Single substitutions in a nanobody designed against a bacterial Imm33-like domain-containing protein

The nanobody covers a surface of this bacterial Imm33-like domain-containing protein that is built from β-strands, neighbouring loops and short helical stretches, and that extends to the C-terminus of the chain shown. Aromatic and aliphatic side chains lie there alongside charged groups and exposed backbone. Every structure and binding outcome described here is computed rather than measured.

Target sequence: MTVVSEQIKECQDQNSIPIFPLFNQMIVISEGVLEGDFVDAVRYPSPQHMTGWWLTTNLYNNDIKTLKTIHYHHLAFKRPDLIKYLALPFGFRFLSENKMIWFDEGVLS

Starting nanobody sequence: QLQLVESGGGLVQAGGSMRLSCAASRNIENYMMGWHRQAPGKQRELVAKIFFEYTFYADSVKGRFTISRDNTKNTVYLQMNSLKVEDTAVYYCAAREVGASSAYWGQGTQVTVSS

Structure prediction before any mutation:
Amino acid sequence: MTVVSEQIKECQDQNSIPIFPLFNQMIVISEGVLEGDFVDAVRYPSPQHMTGWWLTTNLYNNDIKTLKTIHYHHLAFKRPDLIKYLALPFGFRFLSENKMIWFDEGVLS
Amino acid sequence: QLQLVESGGGLVQAGGSMRLSCAASRNIENYMMGWHRQAPGKQRELVAKIFFEYTFYADSVKGRFTISRDNTKNTVYLQMNSLKVEDTAVYYCAAREVGASSAYWGQGTQVTVSS
């Protein structure tokens, strides 16, 4: 069983076609994400070198300068629990605490 | 409430240049800022977006348009070069907080490109 099969299943459950993050793409995170906190995630349309995912926690203080950009493979190593969500296409959001997933049309605008 | 006011639109010849400005009523440092446009009879479309150090452009404007921001003046700019007739539209400024699904919108500025 592979991480890719879990990603595909999650997209199938949401009636969506996966867009797989690539190993060296970049991802935006707040404080707390690499430490294992619950995340609030949103996938924005993005340049080719970015996954489009922005992951924040309750430690995020609404100061965009505190966000940092890391490689997807670093996140995947530190947060394997999140990987299954990360092929959801642009416009999707999730909350890791309660495993809530939804499409937010406003994200695409 | 955040208020956004666009300016700088007008009539321009094809091949020309124009710079749009979007003045915000308060600090925009923490907002994802963008420009959208709506041509007659068409749906509004994203043109360019800037969030922190990252920019995104619609394929139709890549290499011709540049978005930038000046946080000290609470202003976002759209530099439009090599303008085409199909760039004719009302251009809207938008601001969105990280994670928000809704945005604040300006009232728009008309850009008309004549051949």

Residues are numbered sequentially along each chain, not by an antibody scheme. All three complementarity-determining regions (CDRs) meet the target in the starting model. Each step makes one substitution in the parent sequence, the best nanobody up to that point.

1. N30D, in CDR1, is predicted to weaken binding. In the parent sequence, Asn30 hydrogen-bonds to the backbone of target Asn62 and Ile64 and rests against target Asp63. Aspartate lacks the amide that donates hydrogen bonds, and it would bring a negative charge close to an acidic residue. Either could be responsible, but the variant cannot be placed reliably on the target, so its contacts are unknown. Asn30 stays.

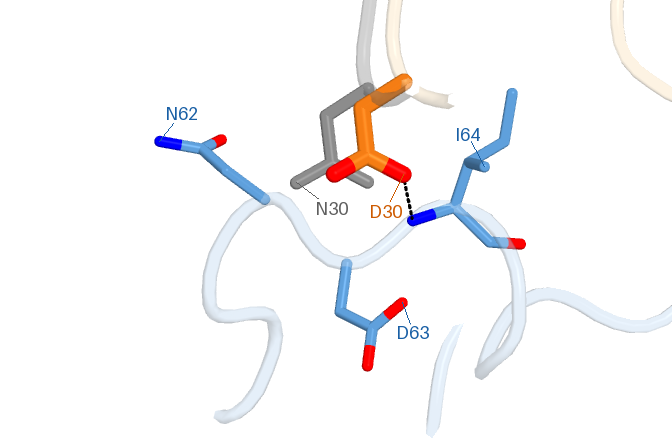
Close-up of N30D, with the old side chain in gray, the new one in orange, and target Asn62, Asp63 and Ile64 in blue. Dashes in these pictures mark polar contacts in a single prediction; the discussion ignores those that don't recur across predictions.

2. G99L, in CDR3, gives a predicted gain. Gly99 forms backbone hydrogen bonds to target Tyr44 and Arg93. Leucine keeps the bond to Arg93 and lays its side chain against the target's strand residues Asp40 and Thr56. Nanobody Arg96 now hydrogen-bonds to Tyr44, although it also approaches the like-charged Arg93, and framework His36 gains a hydrogen bond to the backbone of target Ser109. The benefit could come from packing, from these nearby adjustments or from a less flexible loop. G99L enters the parent sequence.

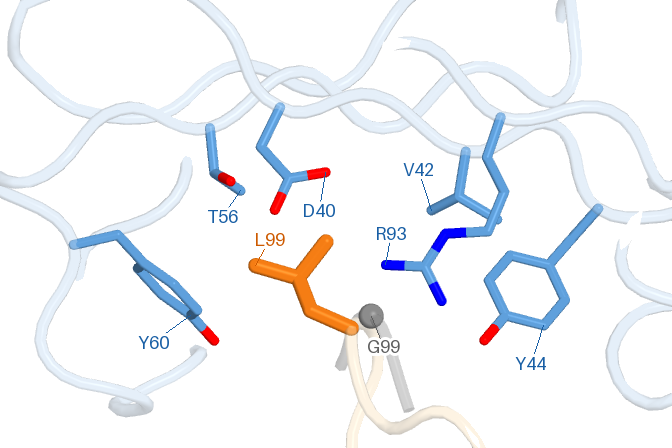
G99L with target Asp40, Val42, Tyr44, Thr56, Tyr60 and Arg93.

3. M32L, in CDR1, leaves predicted affinity about the same. Methionine and leucine both lie against target Tyr44, suggesting that either nonpolar side chain can cover this ring. A contact between nanobody Glu97 and target Asn62 disappears at no evident cost. The parent sequence keeps Met32.

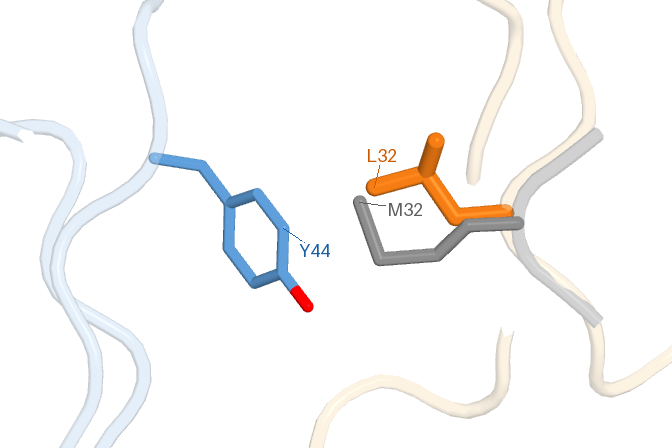
M32L beside target Tyr44.

4. With F51I, in CDR2, predicted binding is essentially unchanged. Phe51 sits against target Trp54, and isoleucine preserves that contact while also reaching target Ile64. An aromatic ring therefore seems unnecessary for covering the tryptophan, but the added contact brings no clear advantage, and the substitution is not carried forward.

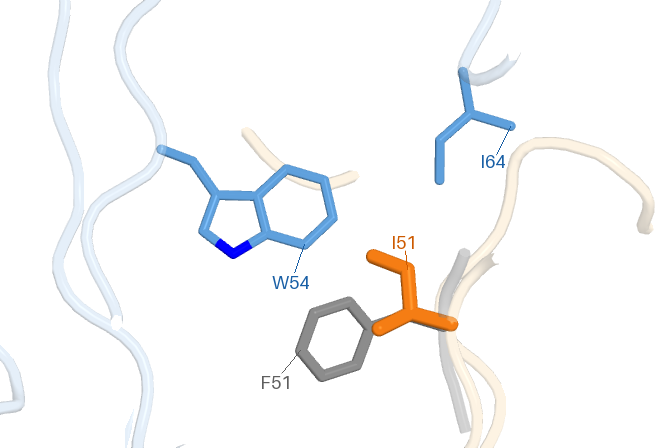
F51I with target Trp54 and Ile64.

5. Predicted affinity falls with A100R, in CDR3. Ala100 only grazes target Arg93 and Asp104, and the much longer arginine merely brushes Arg93. Nanobody Asn30 and Phe51 gain contact with target Ile64, and nanobody Tyr54 with target Trp54, but the hydrogen bonds that His36 and Arg96 acquired in step 2 are lost. Another positive charge near Arg93 may unsettle this side of the interface. Ala100 is retained.

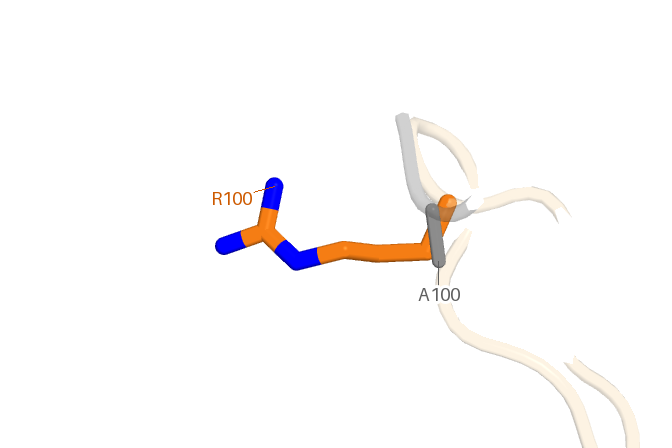
Close-up of A100R, with no target residue near enough to be drawn.

6. V98P, in CDR3, results in a predicted loss. Val98 touches target Trp54 with its side chain and hydrogen-bonds to target Tyr44 through its backbone. Proline has no backbone amide hydrogen and restricts the shape of a loop, so it plausibly disrupts this arrangement, though the modelled complex is too uncertain to show how. Valine stays.

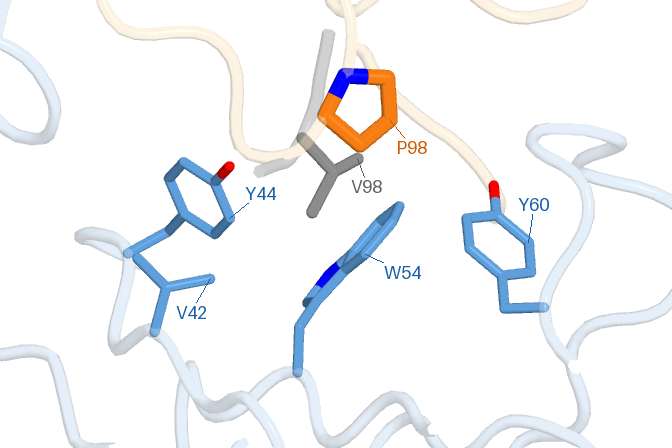
V98P with target Val42, Tyr44, Trp54 and Tyr60.

7. The CDR3 variant L99N is predicted to bind about as tightly as the parent sequence. Asparagine keeps the backbone hydrogen bond to target Arg93 but gives up leucine's contacts with target Asp40 and Thr56, and nanobody Glu97 loses a hydrogen bond to target Asn62. Leucine's packing thus appears dispensable, and the predicted gain in step 2 may owe more to replacing a flexible glycine. Leu99 remains.

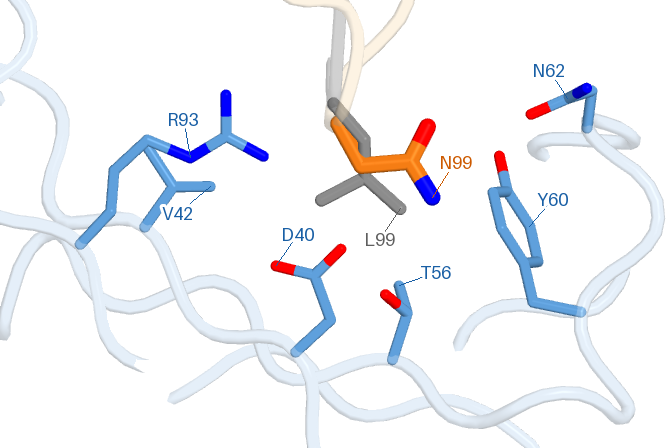
L99N with target Asp40, Val42, Thr56, Tyr60, Asn62 and Arg93.

8. L99K, at the same position, makes little difference to predicted affinity. Lysine reproduces leucine's contacts with target Asp40, Thr56 and Arg93 and adds a salt bridge to Asp40, while nanobody Asn30 and Phe51 come to touch target Ile64. The salt bridge may only repay the cost of drawing charged groups out of water. The substitution is not adopted.

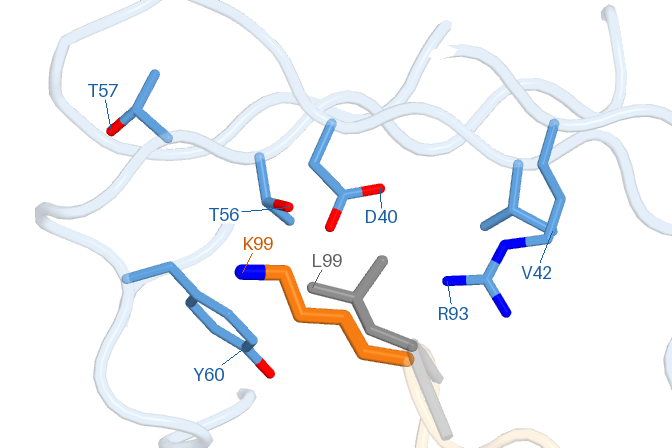
L99K among target residues including Asp40, Thr56 and Arg93.

9. F56L, in CDR2, is predicted to strengthen binding. Phe56 lies against Pro45 and Ser46 in a target loop, and leucine contacts both of these as well as Pro47. Proline rings offer a nonpolar surface, which a compact aliphatic side chain may fit more comfortably than a broad, rigid ring does. F56L joins G99L in the parent sequence.

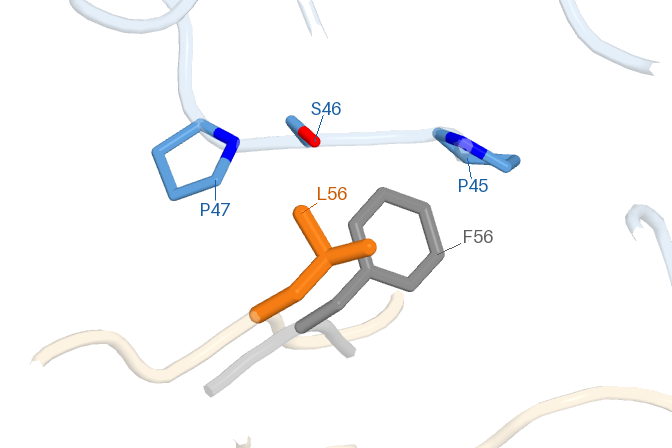
F56L with target Pro45, Ser46 and Pro47.

10. Predicted affinity rises with F51M, in CDR2. Whereas phenylalanine contacts target Trp54, methionine spans Trp54 and target Tyr44. Its flexible, unbranched chain and polarizable sulfur are well suited to aromatic surfaces. Isoleucine did not reach Tyr44 in step 4, which supports the inference that bridging these rings is what helps. F51M is carried forward with G99L and F56L.

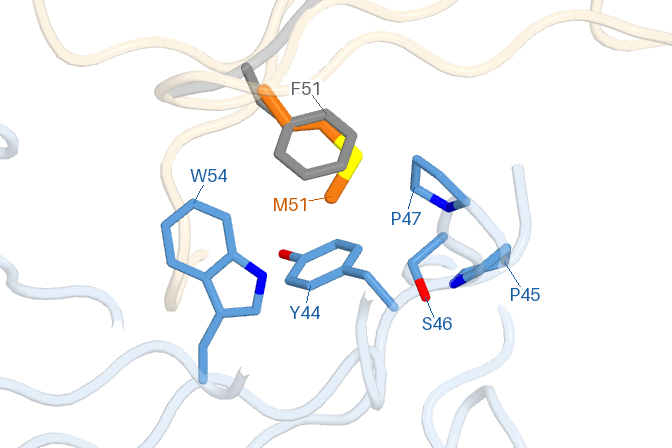
F51M with target Tyr44, Pro45, Ser46, Pro47 and Trp54.

11. The CDR3 variant R96V is predicted to bind more weakly. On the target, Arg96 forms a salt bridge with Asp104, hydrogen-bonds to Tyr44 and the backbone of Gly106, and lies along Tyr44 and Val107. Valine, short and uncharged, makes no lasting contact. Nanobody Val98 gains packing against target Tyr60 and Ile64, and its backbone hydrogen bond to Tyr44 passes to Leu99, but this apparently does not compensate. Arginine's interactions seem to outweigh any repulsion from target Arg93, and it is kept.

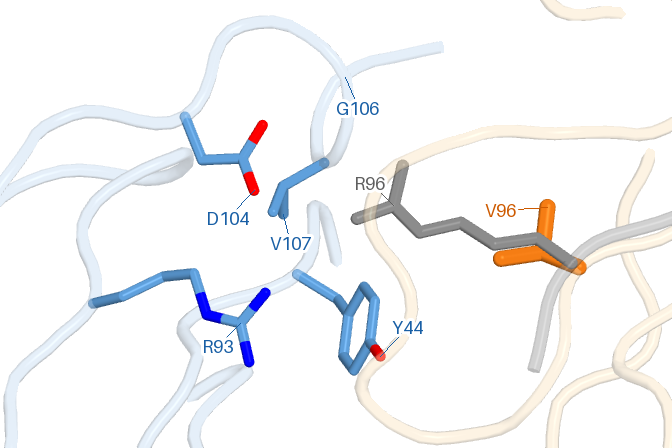
R96V with target Tyr44, Arg93, Asp104, Gly106 and Val107.

12. Y54P, in CDR2, brings a predicted loss. Nanobody Tyr54 covers target Pro47 and Met50 and hydrogen-bonds to target Thr69, whereas proline only skims Pro47. Nanobody Met32, Phe52 and Leu56 also lose contact with target Trp54, Leu67 and Ser46, respectively, although Leu99 picks up target Thr56. Both the missing phenol group and proline's constraint on the backbone could contribute. Tyr54 stays.

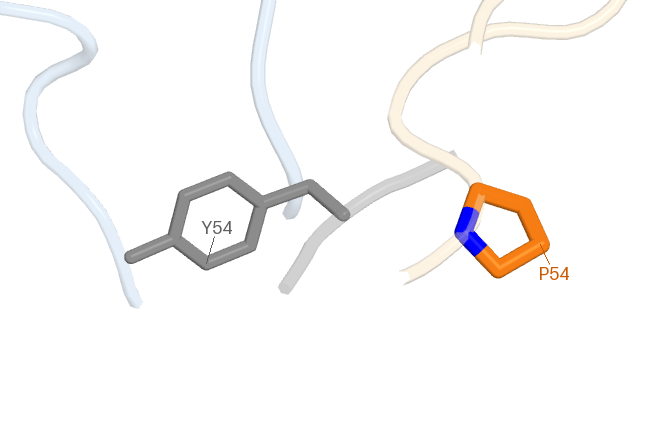
Y54P, with the old nanobody laid onto the new pose and no target residue near enough to be drawn.

13. F52L, in CDR2, has no clear effect on predicted binding. Phe52 occupies a hydrophobic patch formed by target Val28, Trp54, Ile64 and Leu67. Leucine reaches all but Leu67, and nanobody Val98 gains contact with Ile64, so the smaller side chain probably leaves the patch adequately covered. The parent sequence keeps Phe52.

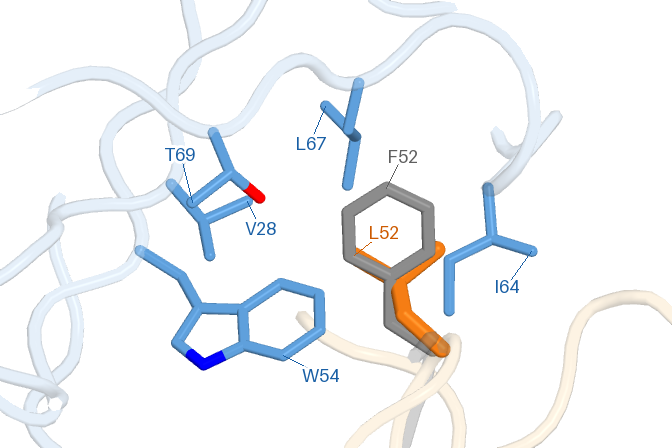
F52L with target Val28, Trp54, Ile64, Leu67 and Thr69.

14. L56G, in CDR2, causes a large predicted loss. Leucine's packing against target Pro45, Ser46 and Pro47 disappears, and glycine makes no persistent contact in its place. Nanobody His36 also parts from target Ser109. Removing the side chain probably uncovers the target loop and may loosen CDR2 as well. Leu56 is retained.

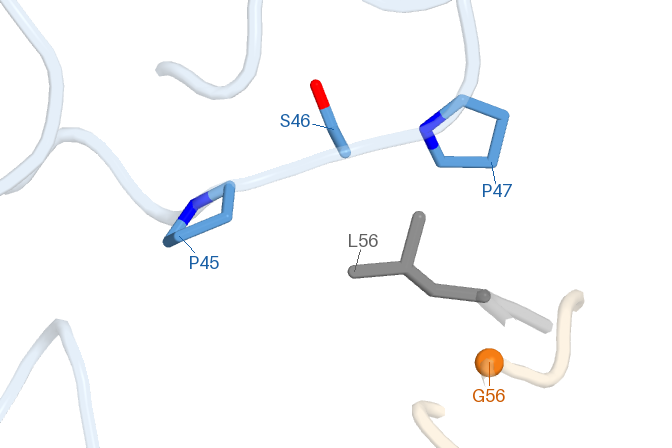
L56G with target Pro45, Ser46 and Pro47.

15. Predicted affinity is far lower with V98K, in CDR3. Like valine, lysine touches target Trp54, and it adds packing and a hydrogen bond with target Thr56. However, the backbone hydrogen bond to target Tyr44 shifts from position 98 to nanobody Leu99, which also meets target Val42, and nanobody Arg96 loses both its hydrogen bond and its packing with Tyr44. A long, charged side chain at this largely nonpolar site appears to pull CDR3 out of position. Val98 stays.

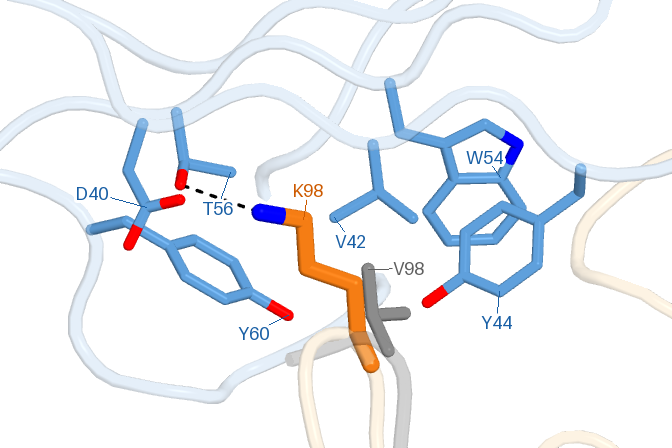
V98K with target Asp40, Val42, Tyr44, Trp54, Thr56 and Tyr60.

16. V98N, at the same position, is predicted to weaken binding. Asparagine keeps contact with target Trp54 and both touches and hydrogen-bonds to target Tyr60. Again the backbone bond to target Tyr44 moves to nanobody Leu99, and nanobody Arg96 leaves that tyrosine. Arg96 gains a hydrogen bond to target Ser109, while nanobody His36 loses its packing there. Since asparagine is close to valine in size, the shared rearrangement suggests that polarity or the loss of valine's branched shape matters, beyond any effect of length. The substitution is set aside.

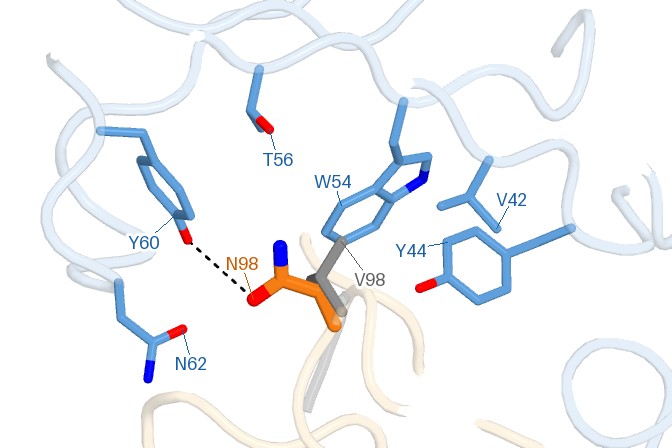
V98N with target Val42, Tyr44, Trp54, Thr56, Tyr60 and Asn62.

17. Predicted affinity holds roughly steady with L56I, in CDR2. Of the target loop residues that leucine covers, isoleucine touches only Pro45. Nanobody Phe52 loses target Val28 and Leu67, while nanobody Leu99 gains packing with target Thr56 and Ala100 a backbone hydrogen bond to target Arg93. These changes may offset one another, or aliphatic character may matter more than the Pro47 contact seen in step 9. Leu56 remains.

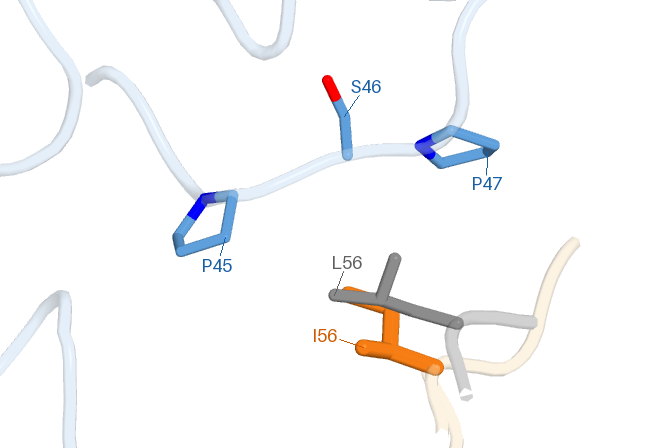
L56I with target Pro45, Ser46 and Pro47.

18. F52Y, in CDR2, yields neither a clear predicted gain nor a loss. Tyrosine keeps phenylalanine's contact with target Ile64 but exchanges target Val28, Trp54 and Leu67 for Lys65, perhaps because its hydroxyl favors a more exposed position. The contacts do not explain why this costs so little. Phe52 is kept.

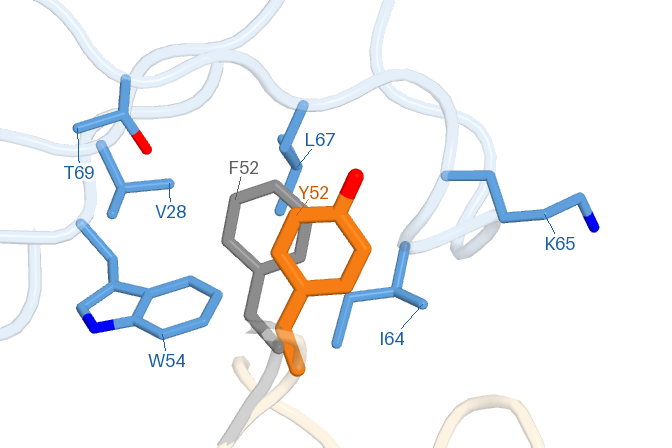
F52Y with target Val28, Trp54, Ile64, Lys65, Leu67 and Thr69.

19. L99Y, in CDR3, leaves predicted binding much as it was. In the model of the current parent sequence, Leu99 rests against target Tyr60 and retains its backbone hydrogen bond to target Arg93. Tyrosine instead lies across target Asp40, Ala41, Val42 and Thr56, hydrogen-bonding to Thr56 and to the backbone of Asp40 and Trp54. As with lysine, a richer set of contacts brings no evident benefit, and Leu99 stays.

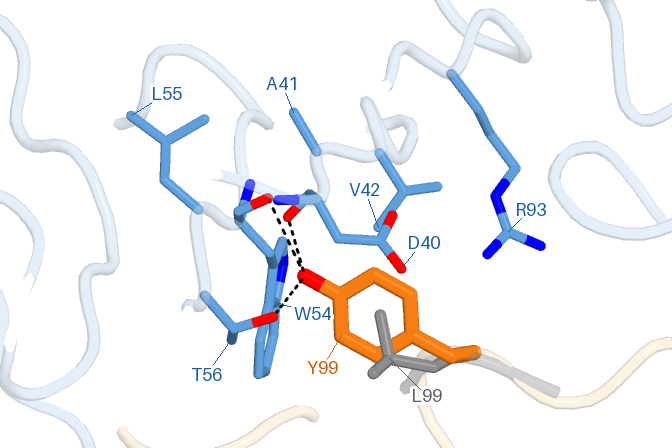
L99Y among target residues including Asp40, Ala41, Val42, Trp54 and Thr56.

The best design in the series carries F51M, F56L and G99L. It is predicted to bind far more tightly than the starting nanobody, and its interface is modelled with moderate confidence.

Final nanobody sequence: QLQLVESGGGLVQAGGSMRLSCAASRNIENYMMGWHRQAPGKQRELVAKIMFEYTLYADSVKGRFTISRDNTKNTVYLQMNSLKVEDTAVYYCAAREVLASSAYWGQGTQVTVSS

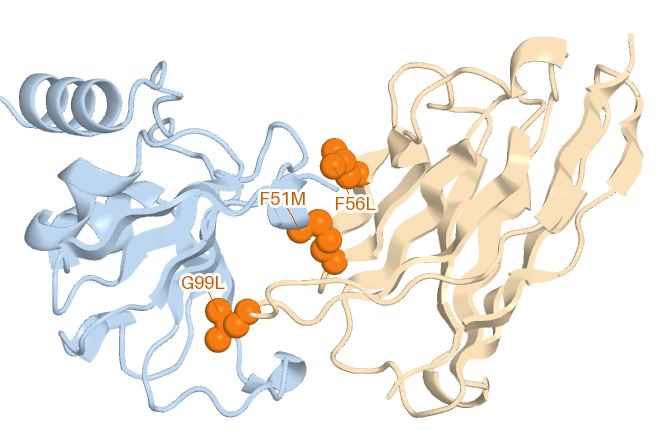
The whole final complex, with the target in pale blue, the nanobody in pale orange and the side chains that differ from the start as orange spheres.

Taken together, the predictions favor nonpolar cover for target Tyr44 and Trp54 and for the loop from Pro45 to Pro47. In the nanobody's CDR2, this means methionine at position 51 to span the aromatic rings, leucine or isoleucine at 56 against the loop, and retention of Tyr54. In CDR3, they favor valine at 98 and arginine at 96, which links target Tyr44 to Asp104 and the nearby backbone. In CDR1, they favor the neutral amide of Asn30 against the target backbone. The preferences at positions 30, 54 and 96 each rest on comparison with a single alternative.

Other nanobody positions are more permissive. Methionine and leucine fare alike at 32, as do phenylalanine, leucine and tyrosine at 52. At 99, leucine is favored over glycine, and asparagine, lysine and tyrosine serve about as well as leucine. The predictions argue against aspartate at 30, proline at 54 or 98, valine at 96, asparagine at 98 and arginine at 100, and most strongly against removing the side chain at 56 or placing lysine at 98.